Researcher: The target is dTDP-4-dehydrorhamnose 3,5-epimerase from Actinomycetes, with this sequence: MEARELAVGGAWAFTPDLHRDDRGLFVSPFEEREFRPLFPVAQVSTSVSRDGVARGVHYARTRPGCAKYVHCARGRVLDFVVDLRVGSPTFGQWDSVELADFRAVYLPAGLGHAFVALEPDSTVCYLLSRGYEPADELAVSLLDPELNLPIPAGAVLSRRDRDAPTLAEALADGLLPHY

The starting minibinder is: RREYERAVIIVLRLIERFARRQSKDDLERDRRMIERLLRRAEREGNRRLVRILERVLARLDRAIARKR

Modeller: All structures and binding effects here are computed, and would need experiments to confirm them.

Researcher: The first design makes the binder mutations p.Glu3Pro and p.Gln22Ser, both in loops. Glu3 forms salt bridges with target Arg4 and Arg103, while Gln22 grazes target Gly154. What happens?

Modeller: The pair is predicted to boost binding, so this design becomes the template for further mutations. Pro3 only brushes target Asp95, and Ser22 has no lasting contact. The salt bridges seem dispensable, but the contacts don't explain the gain.

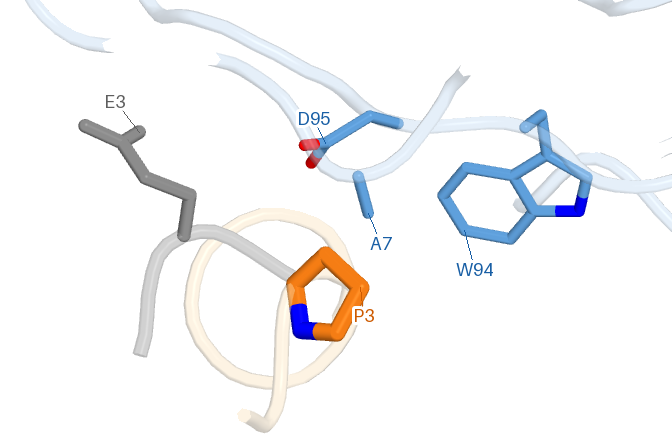
Binder p.Glu3Pro near target Ala7, Trp94 and Asp95, with the old binder laid onto the new pose, the old side chain gray, the new orange and target residues blue. Throughout, dashed lines are the polar contacts of just the one model drawn; the text follows the consensus of the predictions, so the two can differ.

Researcher: What about p.Arg17Phe with p.Leu37Ala? Arg17, in helix 1, pairs with target Asp51 and hydrogen-bonds to the backbone of target Leu118. Leu37, in helix 2, just reaches target Asn148 and Pro150.

Modeller: This design is predicted to bind far worse, so the template stays. Phe17 lies against target Asp51, Gly52 and Leu118, and Ala37 skims target Asn148. The binder shifts, gaining other salt bridges but losing packing at its Tyr4, Ala7 and Ile10. Arginine's polar bonds may help set the pose, though either mutation could be responsible.

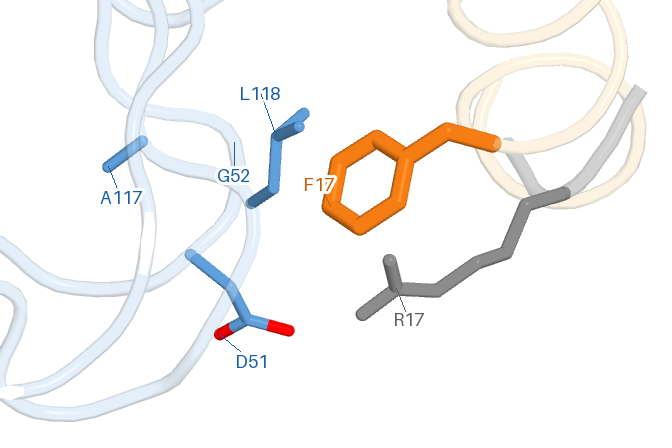
Binder p.Arg17Phe beside target Asp51, Gly52, Ala117 and Leu118.

Researcher: Take p.Arg6Gln, p.Phe18Arg, p.Asp26Ser and p.Asp30Glu together. In helix 1, Arg6 forms a salt bridge with target Glu98, and Phe18 covers target Asp51 and Gly52. In helix 2, Asp26 meets target Ala153 and Gly154, while Asp30 rests on target Pro152 and hydrogen-bonds to the backbone of target Ala153.

Modeller: By the model, this is much less likely to bind, and it is dropped. No reliable placement emerges, so there are no new contacts to interpret.

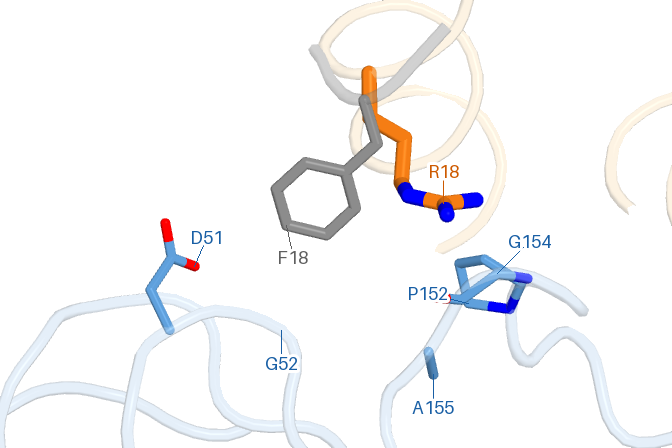
Binder p.Phe18Arg laid onto the earlier design's pose, near target Asp51, Gly52 and Pro152.

Researcher: And p.Arg6Leu with p.Val11Ile? Arg6 pairs with target Glu98, and Val11, also in helix 1, sits against target Pro150 and Pro152.

Modeller: Together they are predicted to diminish binding, leaving the template unchanged. Ile11 keeps both prolines and adds target Leu78, but Leu6 has no stable partner, and binder Leu14, Met33 and Arg36 lose contacts. Losing the salt bridge may outweigh the added packing.

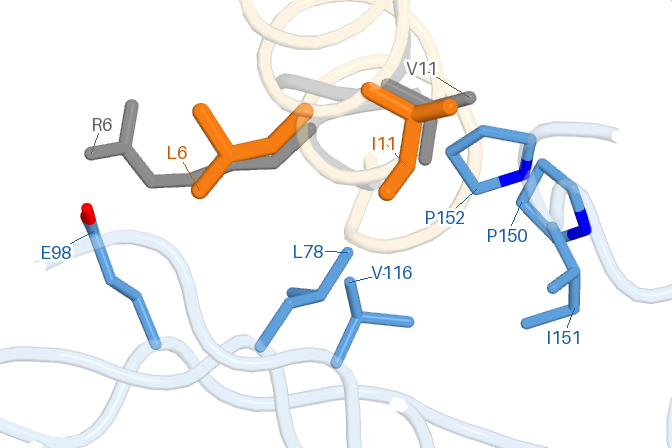
Binder p.Val11Ile and p.Arg6Leu with target Leu78, Glu98, Pro150 and Pro152.

Researcher: How do p.Glu28Ile and p.Ile34Leu fare? Both are in helix 2, and neither original residue consistently touches the target.

Modeller: They are predicted to be advantageous, and both join the template. The new residues also stay off the target, so contacts offer no explanation. An effect on the binder's own fold is possible.

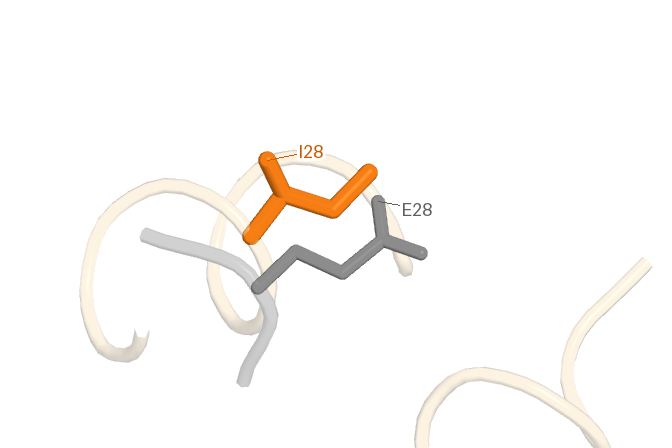
Binder p.Glu28Ile, with no target residue close enough to draw.

Researcher: Consider p.Arg6Pro and p.Phe18Asn. Arg6 still pairs with target Glu98, and Phe18 lies over target Gly52.

Modeller: That combination is predicted to be severely damaging and is set aside. Neither replacement holds a target contact, and binder Leu14 loses target Val116. Proline removes the charge and may disturb the helix, while asparagine probably cannot cover the glycine backbone as a flat ring does.

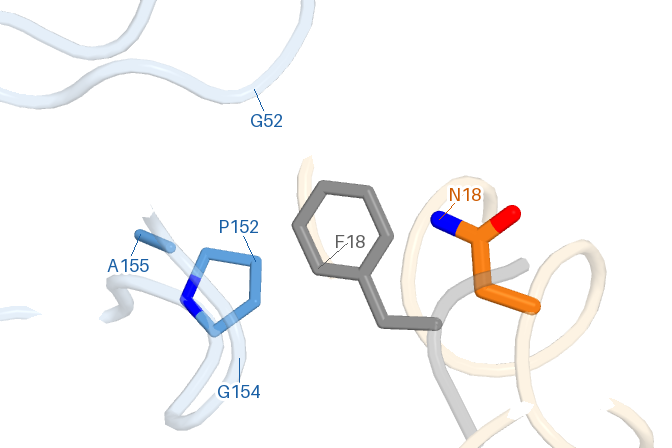
Binder p.Phe18Asn near target Gly52, Pro152, Gly154 and Ala155.

Researcher: What does p.Val11Leu do alone, where valine meets target Pro150 and Pro152?

Modeller: The design is predicted to bind worse, so valine stays. Leu11 touches the same prolines, and binder Arg17 gains a hydrogen bond to the backbone of target Leu118. However, binder Ala7 loses target Leu78, and binder Ile15 loses target Pro152. Leucine branches farther from the backbone than valine, which may nudge its neighbours out of place.

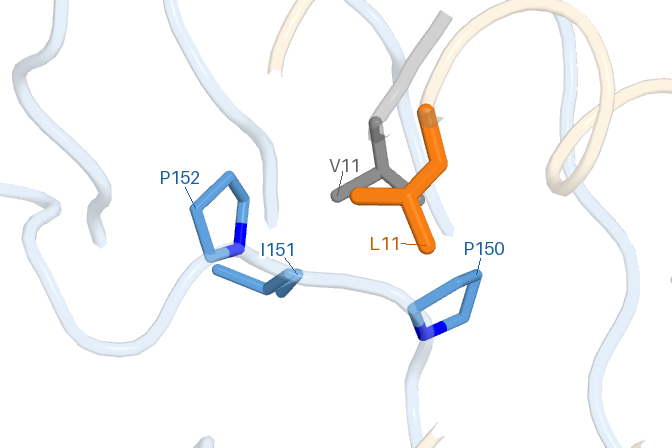
Binder p.Val11Leu against target Pro150, Ile151 and Pro152.

Researcher: Suppose p.Phe18Ser comes with p.Asp26His. Phe18 covers target Gly52, and Asp26 meets target Ala153 and Gly154.

Modeller: The model makes this less likely to bind, and the template holds. His26 keeps both of aspartate's partners, whereas Ser18 has none, which suggests the missing ring as the cause.

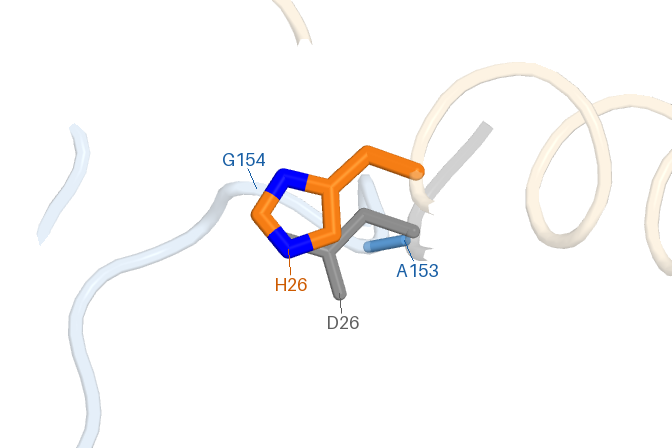
Binder p.Asp26His beside target Ala153 and Gly154.

Researcher: Another design combines p.Pro3Leu, p.Arg6Ser, p.Ile10Leu and p.Phe18Tyr. Pro3 grazes target Arg4, Asp95 and Ser96, and Arg6 pairs with target Glu98. Ile10, in helix 1, nestles among target Leu78, Glu98 and Leu118, while Phe18 covers target Gly52.

Modeller: These are predicted to diminish binding sharply, and none is kept. The binder finds no convincing pose. Lost charge and altered shape could both contribute, but their effects can't be separated.

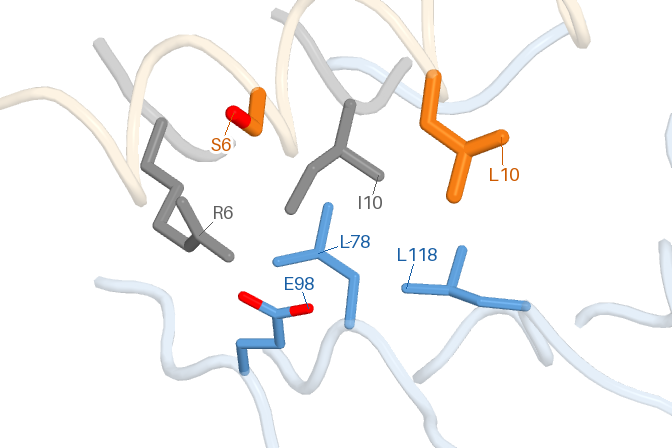
Binder p.Ile10Leu and p.Arg6Ser laid onto the earlier design's pose, with target Leu78, Glu98 and Leu118.

Researcher: What of p.Ile10Asn with p.Asp30Ile? Ile10 contacts target Leu78, Glu98 and Leu118. Asp30 touches target Pro152 and bonds to the backbone of target Ala153.

Modeller: Binding is predicted to be far worse, so the template stands. The pose is too uncertain to read. Plausibly, polar asparagine suits the target's leucines poorly, and isoleucine's side chain cannot supply the hydrogen bond.

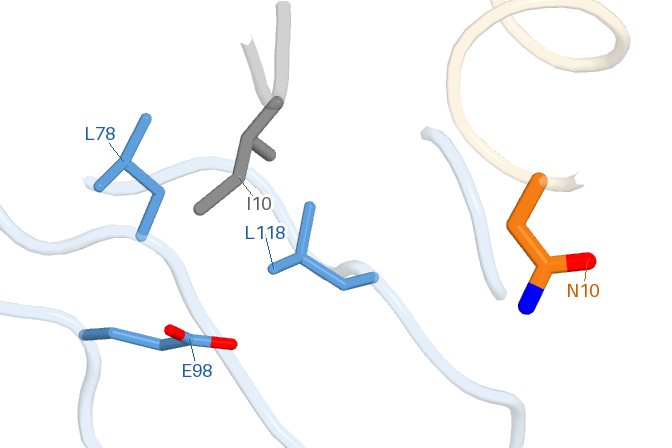
Binder p.Ile10Asn laid onto the earlier design's pose, among target Leu78, Glu98 and Leu118.

Researcher: And p.Leu14Ala with p.Phe18Trp? Leu14, in helix 1, fits against target Val116, Leu118 and Pro152, one turn from Phe18 on target Gly52.

Modeller: The pair is predicted to be highly damaging and is discarded. There is no dependable pose, so the cause is uncertain. Alanine may leave a hydrophobic gap, or tryptophan may be too bulky.

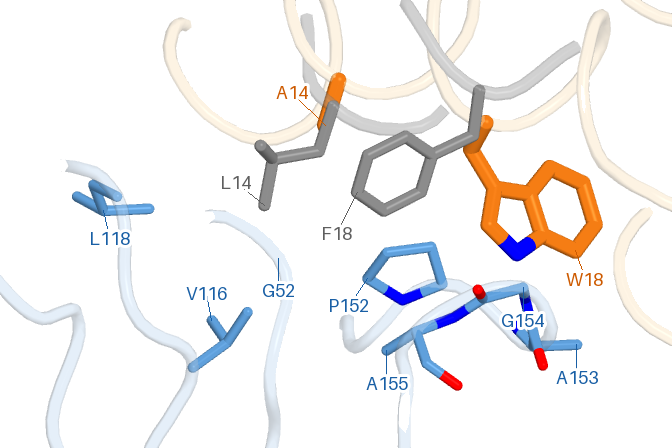
Binder p.Leu14Ala and p.Phe18Trp laid onto the earlier design's pose, near target Gly52, Val116, Leu118 and Pro152.

Researcher: How about p.Val11Ser with p.Asp30Ile? Val11 meets target Pro150 and Pro152, while Asp30 engages target Pro152 and the Ala153 backbone.

Modeller: This design is far less likely to bind, by the model, and is not carried forward. It cannot be placed with confidence. Both helices may lose their hold on the same target loop. Since p.Asp30Ile again has a companion, its own cost is unknown.

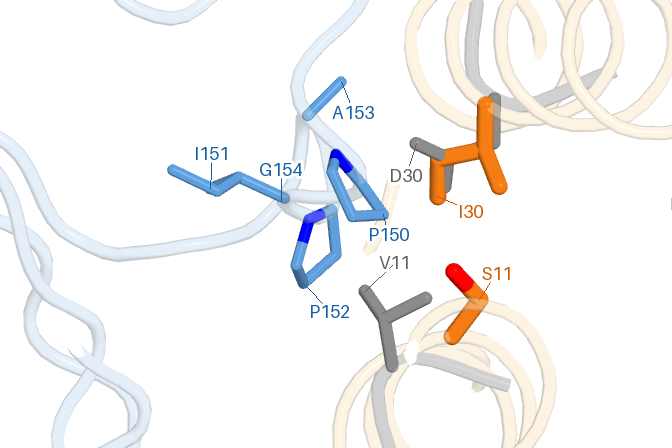
Binder p.Val11Ser and p.Asp30Ile laid onto the earlier design's pose, along target Pro150 to Gly154.

Researcher: What happens with p.Leu37Phe alone? The leucine only skims target Asn148 and Pro150.

Modeller: It is predicted to boost binding and enters the template. Phe37 settles against both residues and reaches target Trp94. The larger aromatic side chain probably fills space that leucine leaves open.

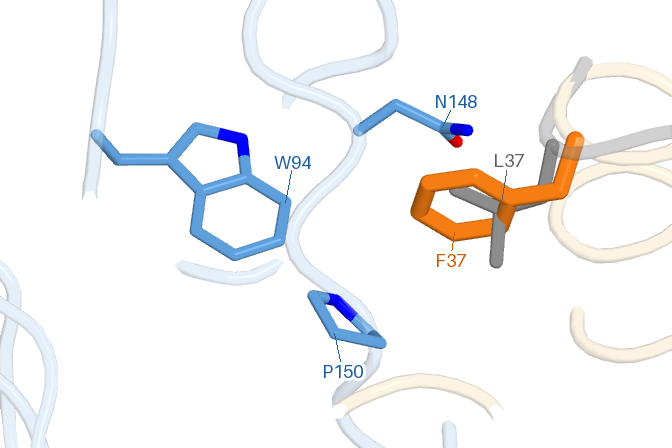
Binder p.Leu37Phe with target Trp94, Asn148 and Pro150.

Researcher: Consider p.Arg21Ile and p.Asp26Asn. Arg21, in helix 1, has no regular target partner, and Asp26 meets target Ala153 and Gly154.

Modeller: This is predicted to bind worse, so neither is kept. Ile21 stays off the target, Asn26 keeps the same partners, and binder Pro3 gains packing against target Asp95. Those contacts don't account for the decline.

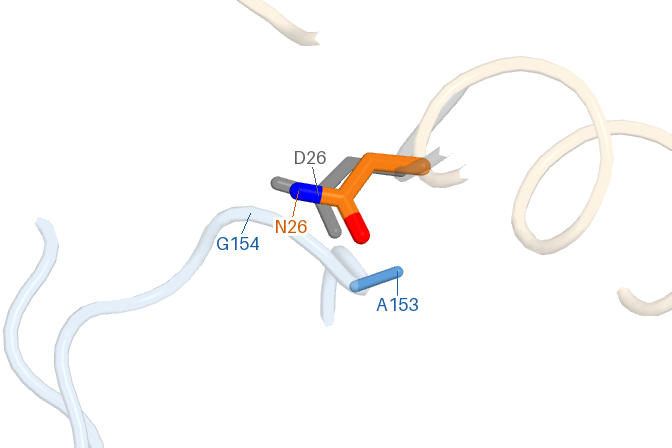
Binder p.Asp26Asn beside target Ala153 and Gly154.

Researcher: What about p.Val11Ile, p.Asp30Asn, p.Arg40Met and p.Asn46Leu? Val11 meets target Pro150 and Pro152, and Asp30 engages target Pro152 and the Ala153 backbone. Binder Arg40, in helix 2, and Asn46, in a loop, have no lasting target contact.

Modeller: The design is predicted to bind better and becomes the template. Ile11 adds target Leu78 and Val116 to the prolines. Asn30 keeps aspartate's contacts, hydrogen bond included, and adds packing against target Ala153. Met40 brushes target Asn148, while Leu46 stays clear.

Elsewhere, binder Pro3 and Met33 gain target Asp95 and Ile151, respectively. Binder Leu14 loses target Val116 and Pro152, and binder Asp26 loses target Gly154. Isoleucine may help by extending valine's reach with the same branching, but it also appears in the predicted decline with p.Arg6Leu, and no mutation here is isolated.

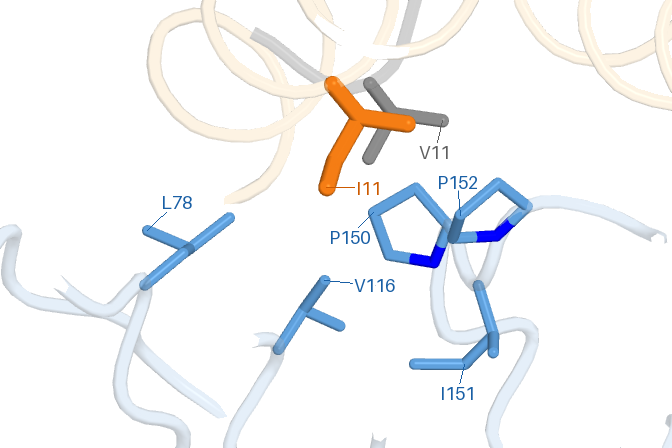
Binder p.Val11Ile among target Leu78, Val116, Pro150, Ile151 and Pro152.

Researcher: Which design is best overall?

Modeller: That last template, which has a confidently modelled interface and is predicted to bind far better than the start. It carries p.Glu3Pro, p.Val11Ile, p.Gln22Ser, p.Glu28Ile, p.Asp30Asn, p.Ile34Leu, p.Leu37Phe, p.Arg40Met and p.Asn46Leu.

Its sequence is: RRPYERAVIIILRLIERFARRSSKDDLIRNRRMLERFLRMAEREGLRRLVRILERVLARLDRAIARKR

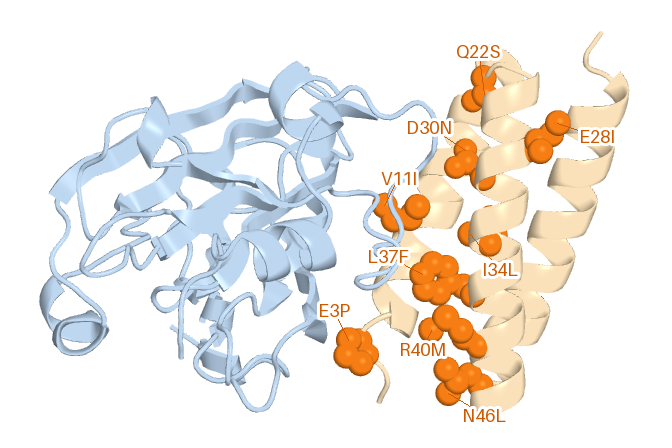
The final complex, with the target pale blue, the binder pale orange and side chains that differ from the start as orange spheres.

Researcher: What does this target want from a binder?

Modeller: The predictions favor closely fitted hydrophobic side chains against target Leu78, Trp94, Val116, Leu118 and Pro150 to Pro152. Binder Tyr4, Ala7, Ile10, Ile11, Ile15, Met33 and Phe37 supply them. The clearest evidence comes from single mutations, which favor phenylalanine over leucine at binder position 37 and beta-branched valine over leucine at 11.

Around that patch, the predictions favor binder Arg17 pairing with target Asp51, binder Phe18 covering target Gly52, and aspartate or asparagine at binder position 30 bonding to the backbone of target Ala153. They also lean toward keeping binder Arg6 and Leu14, although neither is among the final design's steady contacts.

The binder changes to avoid are polar residues at 10 or 11, isoleucine at 30, and replacing Arg17 or Phe18. These cautions are less certain, because each rests on designs with more than one mutation.